# Side-chain replacements in a nanobody against the cyclin-dependent kinases regulatory subunit

The target is the eukaryotic cyclin-dependent kinases regulatory subunit.

Target sequence: MPSAPHYSSKYYDDKYEYRHVILPSEISSLIPRDVLLTEDECRKLGIRQSDGWEHYANHKPEPHILLFRRPHSGIPNDVDYL

Starting nanobody, numbered sequentially along the chain: DVQLVESGGGLVQPGGSLRLSCAASGFTSSLSGMGWFRQAPGKEREFIGAIILILDTAYYAVSEKGRFTISRDNSKNTLYLQMNSLRPEDTAVYYCAARGPGRSSLAEPEKFGYWGQGTLVTVSS

The predicted pose of the binder on its target:
């Protein structure tokens, strides 16, 4: 079985909730570093998230780390704030 | 270990359409992307677009104005370039190219390790 993606805890600023997803190298090497994925494309790679997550950037030093965000309606207690 | 052969080039009048084909053979399971470049006389090789194979999605150069469509057949051994509303400035040698795994940028020709010999497209009245 190929390795599964690793999902971070969520973190927040005033407008968005955020998370990053670390892809296995055998998957991330199939995608150019300058491509941002749609939700459907993320599913094709085995990324499992609820609806609304936008792949907005790749982590610059380690581009196998995909950065996601979506709008939020409030910040839960005891979570990271940007 | 991967061979690419283009076909379908020729002479076409302005406003016409043409479909180019690229037959791939060899160790094609090792590829991560396939795409099209072109080179007009006296100009640098220009990226048109590519399919990222695991996504089965075509990505186009920012300069592309929607006249060209890249697709594959279901066997995944043939890549197509459908060119519509052709203009004289589209005259060039068109190259099929393929790349293996890597996190390099999509559009850089030096990251494509396999190239066809090219097919000439001439758009002239």

All structures and binding outcomes described here are computed, and none has been measured.

## Step 1: R99->G/G102->P/R103->E/S104->G

These replacements lie in the binder's CDR3. R99 grazes target P32, while G102 and S104 form backbone hydrogen bonds with target S29 and R33, respectively. R103 hydrogen-bonds to the target backbone at S28, I31, P32, R33 and P63.

Upon these replacements, the complex is predicted to form far less readily, and no reliable binding geometry emerges. Removing the arginines and altering the loop's flexibility could both contribute, but the effects cannot be separated. The starting design remains the baseline.

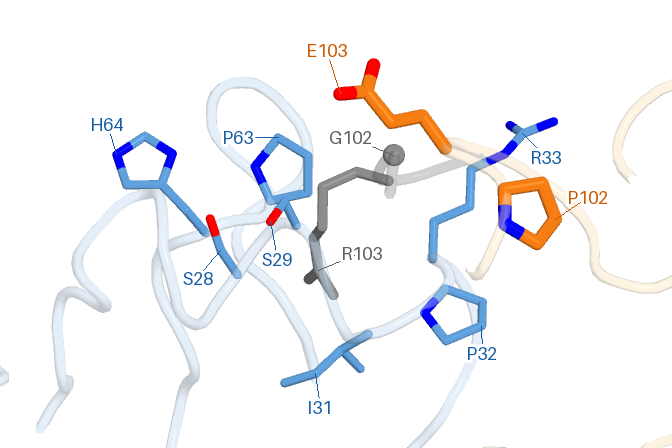
R103->E and G102->P near target S28, S29, R33 and P63, with old side chains gray, new ones orange and target residues blue. The close-ups each come from a single predicted structure, whose polar contacts are dashed; the discussion ignores those that don't recur across predictions.

## Step 2: R99->M

Binder R99, in only marginal contact with target P32, becomes an uncharged methionine. The variant's engagement with the target likely fades, and its placement is uncertain. So slight a contact does not explain the loss, although arginine may help to organize CDR3.

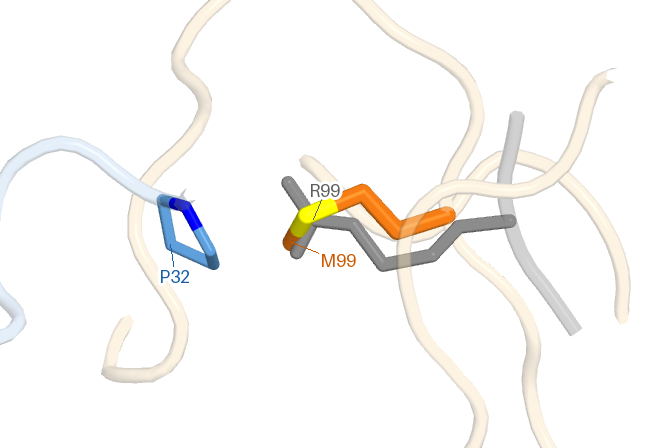
R99->M beside target P32.

## Step 3: R103->Y

Besides bonding to the target backbone, binder R103 rests against target S28, S29, I31, R33 and P63. For binding to the target, the prediction for R103->Y is favorable, and the variant becomes the baseline.

Tyrosine hydrogen-bonds to target S28, lies against S28, S29 and P63, and keeps the backbone bond with R33. Its contacts are less extensive, but a rigid ring may fit this surface while surrendering less freedom of motion than arginine.

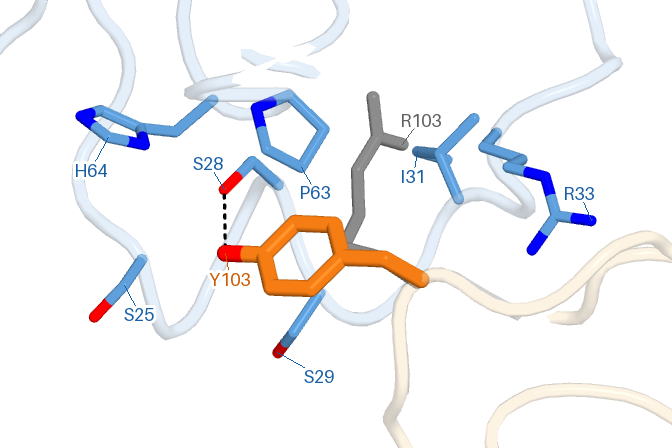
R103->Y among target S28, S29, R33 and P63.

## Step 4: I54->M

In CDR2, binder I54 touches the target's helical residues L30 and L45. Relative to the baseline, I54->M seems to disfavor complex formation in the prediction.

Methionine reaches the same leucines, but binder L55 loses target L37, and binder S104 loses its backbone bond with target R33. A longer, more flexible side chain may seat the binder less precisely.

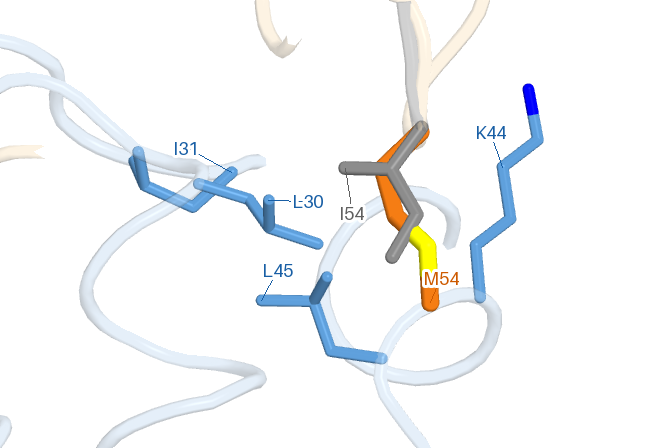
I54->M beside target L30 and L45.

## Step 5: L55->Y

Binder L55, also in CDR2, nestles among target I31, L37, E41 and L45, with a backbone hydrogen bond to K44. Compared with the baseline, L55->Y produces much looser predicted binding. No dependable arrangement is found, plausibly because the large, polar-tipped ring does not fit the space that leucine occupies.

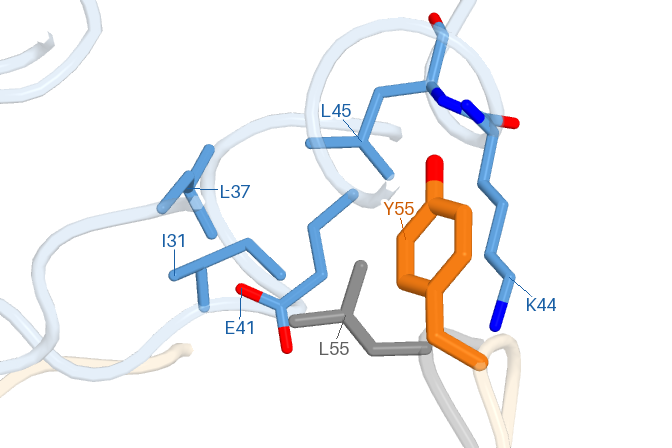
L55->Y laid onto the earlier design's pose, among target I31, L37, E41, K44 and L45.

## Step 6: I54->G

This replacement removes the binder side chain that meets target L30 and L45. On this prediction, I54->G would make binding weaker. The variant cannot be placed with confidence; glycine probably leaves the leucines uncovered and loosens CDR2.

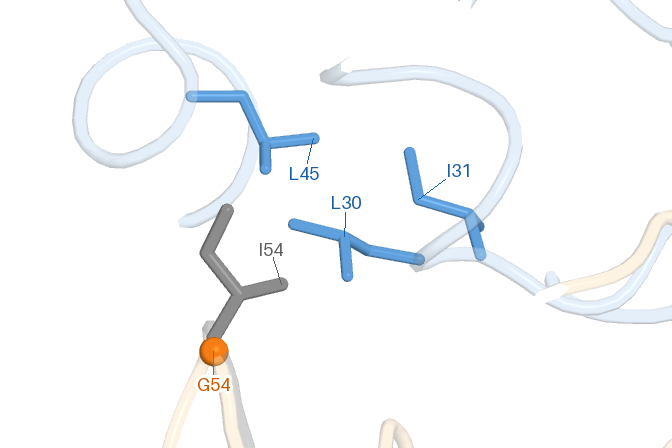
I54->G near target L30, I31 and L45.

## Step 7: S32->L/L55->R/Y103->E/S104->F

Binder S32, in CDR1, touches target L30, and binder L55 sits among target I31, L37, E41 and L45. Binder Y103 covers target S28, S29 and P63 and, like its neighbour S104, bonds to the backbone of target R33.

Upon these replacements, the complex is expected to form much less readily, and no credible binding mode remains. Introducing charge at the packing positions 55 and 103 is a plausible cause, though no replacement is isolated.

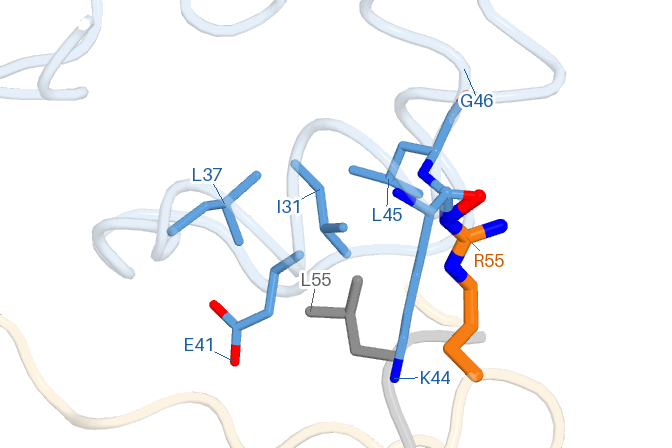
L55->R among target I31, L37, E41, K44 and L45.

## Step 8: S105->G

In the baseline, CDR3 residue S105 only brushes target P32, R33 and D34. The S105->G variant's modelled engagement with the target likely fades.

Glycine stays at the edge of the same residues, while binder L55 loses contact with target L37. Added backbone freedom may make the loop's bound shape harder to hold.

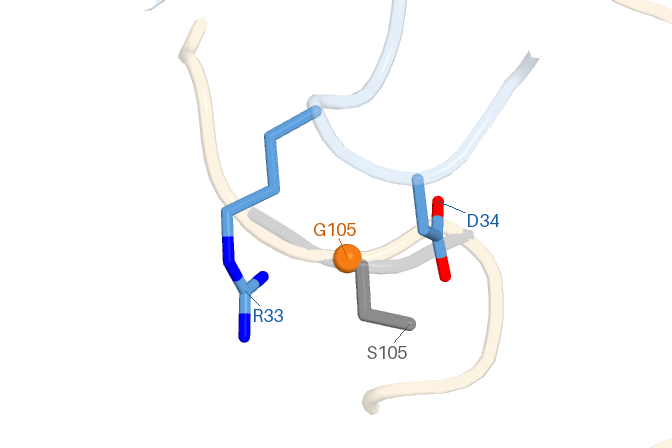
S105->G beside target R33 and D34.

## Step 9: K111->S

Binder K111 lies in CDR3 and has no persistent contact with the target. The computed effect of K111->S on binding is favorable, and it joins R103->Y in the baseline.

Serine makes no steady contact either, so the effect is presumably indirect. Binder R99 now meets target P32, and binder L106 takes over from I52 against target V35. Binder Y103 exchanges its backbone-to-backbone bond with target R33 for another hydrogen bond to that residue, while binder E108 loses its salt bridge to it. These mixed shifts do not clearly explain the gain.

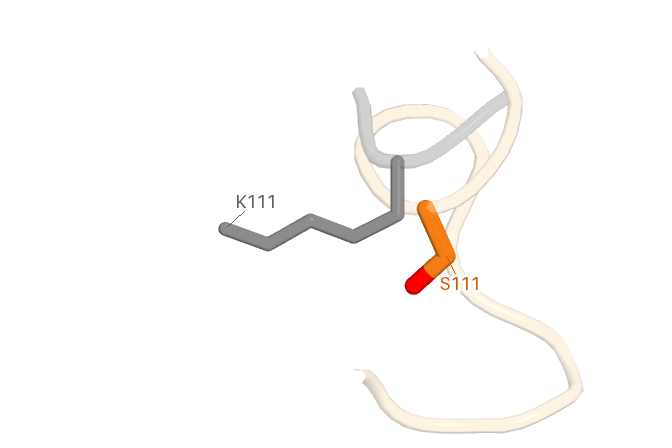
K111->S, with no target residue near enough to be drawn.

## Step 10: I54->V

Binder I54, against target L30 and L45, is shortened by one carbon. Relative to the baseline, I54->V seems to leave predicted complex formation essentially unaffected, and isoleucine is retained.

Valine reaches both leucines. Taken with methionine and glycine, this suggests that the site prefers a compact, beta-branched hydrophobic residue.

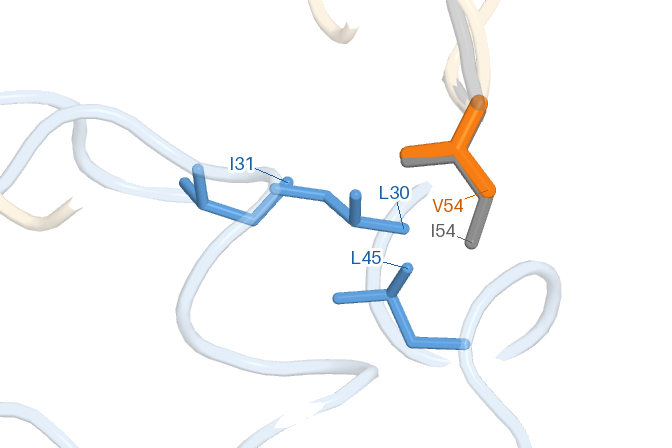
I54->V beside target L30, I31 and L45.

## Step 11: G33->I/T57->S/S105->P/S111->K

Binder G33 in CDR1 and S111 in CDR3 have no stable target contacts. In CDR2, T57 hydrogen-bonds to target E41, while binder S105 skims target P32, R33 and D34. Compared with the baseline, the combination produces tighter predicted binding and is carried forward whole, including the return to K111.

Binder I33 now rests on target P32, binder P105 rests on target R33, and binder S57 keeps the bond to target E41. Binder I52 regains target V35, binder R99 draws back from target P32, and the backbone pairing with target R33 passes from binder S104 to Y103. Added nonpolar contact and a stiffer CDR3 may both help, but this step cannot apportion the credit.

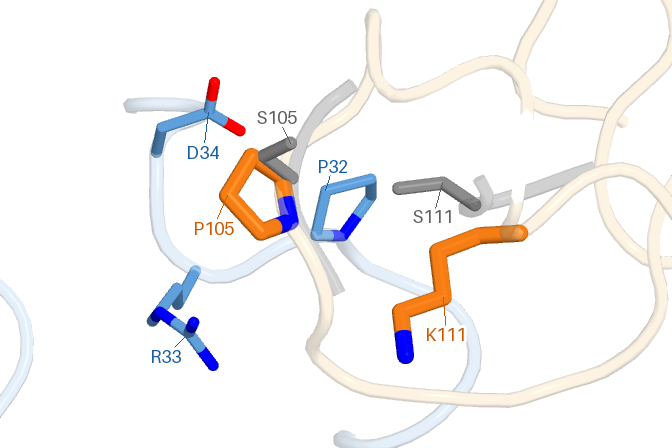
S105->P and S111->K, shown with target P32, R33 and D34.

## Step 12: P101->Y

Binder P101, in CDR3, lies against target S29 and L30. On this prediction, P101->Y would make binding weaker. Tyrosine touches the same residues, so the contacts offer no explanation; proline's restraint on the backbone may be what matters.

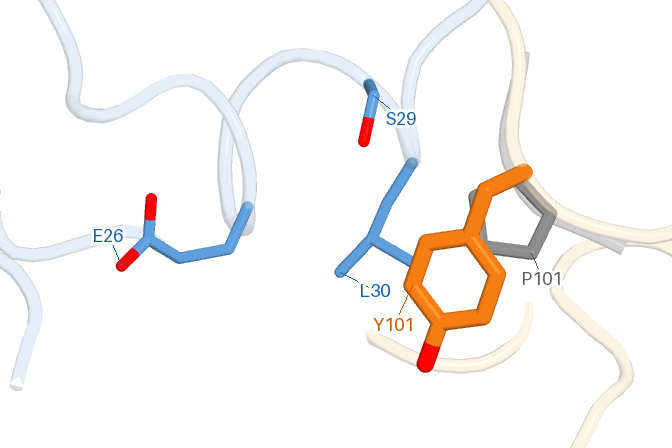
P101->Y near target E26, S29 and L30.

## Step 13: P105->E

Binder P105, which rests on target R33, becomes a glutamate. Upon P105->E, the complex is predicted to form less readily.

Glutamate touches target R33 and D34, bringing its negative charge close to that of D34. The backbone bond with target R33 also shifts from binder Y103 to S104. Repulsion and lost rigidity probably outweigh any attraction to the arginine.

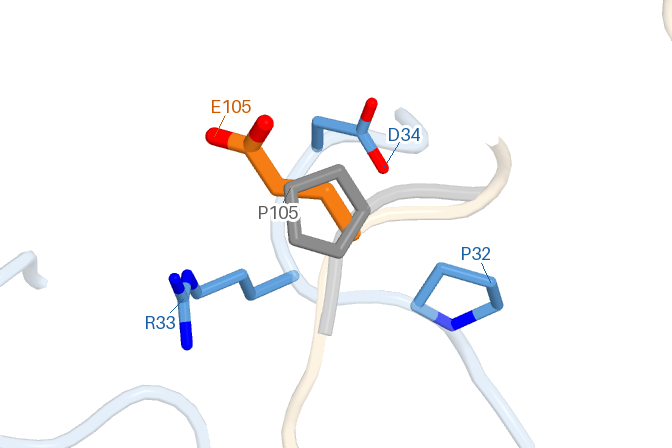
P105->E beside target P32, R33 and D34.

## Step 14: R99->F

Binder R99, again only grazing target P32, becomes a phenylalanine. The variant's computed engagement with the target likely fades sharply, leaving no well-defined complex. Since methionine is also unfavorable, arginine's charge or hydrogen bonding may serve a purpose that its target contacts do not reveal.

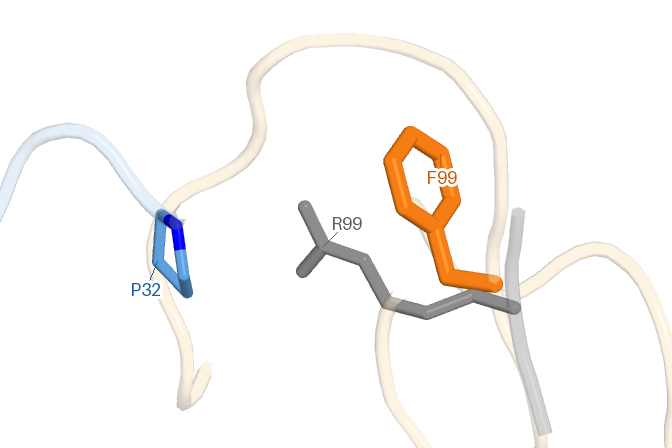
R99->F beside target P32.

## Step 15: Y103->R

Binder Y103, which covers target S28, S29 and P63, reverts to the starting arginine. The predicted effect on binding is unfavorable.

Arginine bonds to the target backbone at S28, I31, R33 and P63, but binder S32 loses target L30. As in step 3, the ring's fit appears to be worth more than a wider hydrogen-bond network.

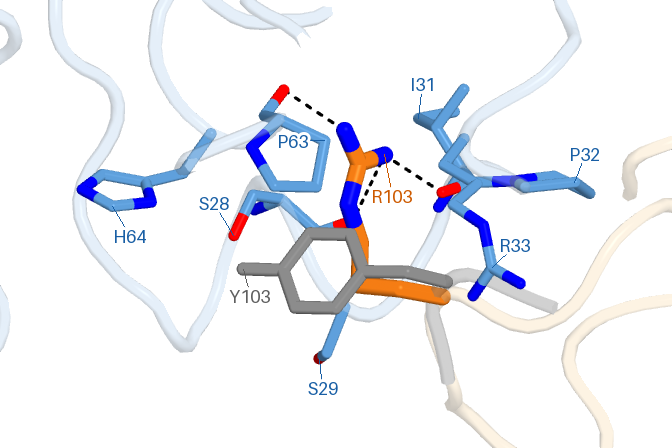
Y103->R among target S28, S29, I31, R33 and P63.

## Step 16: L55->I

Binder L55 now contacts target I31, E41 and L45, with its backbone bonded to K44. Relative to the baseline, L55->I seems to leave modelled complex formation about the same, and leucine stays.

Isoleucine trades packing against target I31 for K44 and keeps the other contacts, while binder S57 settles against target E41. An aliphatic residue of similar size apparently suffices.

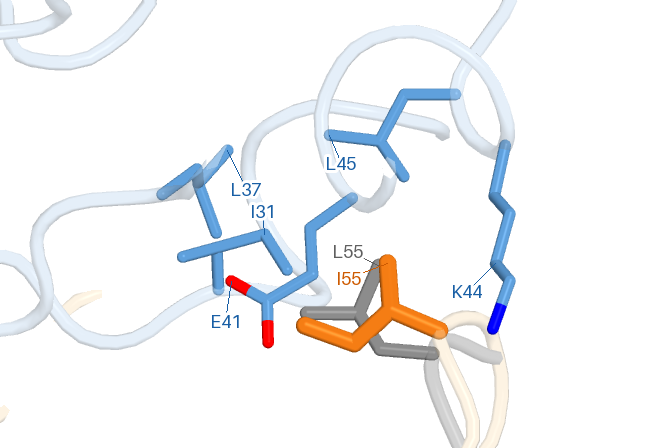
L55->I among target I31, E41, K44 and L45.

## The final design and what the target favors

The best design is that of step 11, which differs from the start by G33->I/T57->S/R103->Y/S105->P. It is predicted to bind far better than the start, with a confidently modelled interface.

Final sequence: DVQLVESGGGLVQPGGSLRLSCAASGFTSSLSIMGWFRQAPGKEREFIGAIILILDSAYYAVSEKGRFTISRDNSKNTLYLQMNSLRPEDTAVYYCAARGPGYSPLAEPEKFGYWGQGTLVTVSS

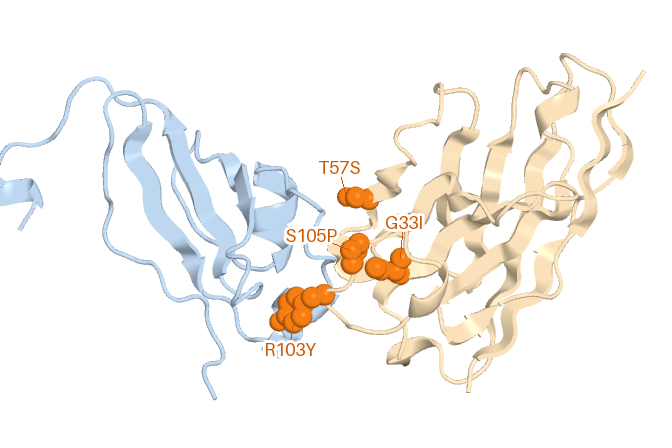
The whole final complex, with the target pale blue, the binder pale orange and side chains that differ from the start as orange spheres.

The predictions favor modestly sized aliphatic residues over the target's nonpolar surface at L30, I31 and L45: isoleucine or valine at binder position 54, and leucine or isoleucine at 55. Binder I33, I52, Y59 and L106 extend this cover over target P32 and V35, and binder S57 and Y59 supply hydroxyls to target E41. None of these latter positions is varied alone.

In CDR3, the predictions favor tyrosine at 103 against target S28, S29 and P63, flanked by prolines at 101 and 105, in a loop whose backbone bonds to target S29, R33 and D34. They also favor keeping binder R99 despite its slight contact. They disfavor hydrophobic replacements at binder position 99, glycine at 54 or 105, methionine at 54, tyrosine at 55 or 101, and a negative charge next to target D34.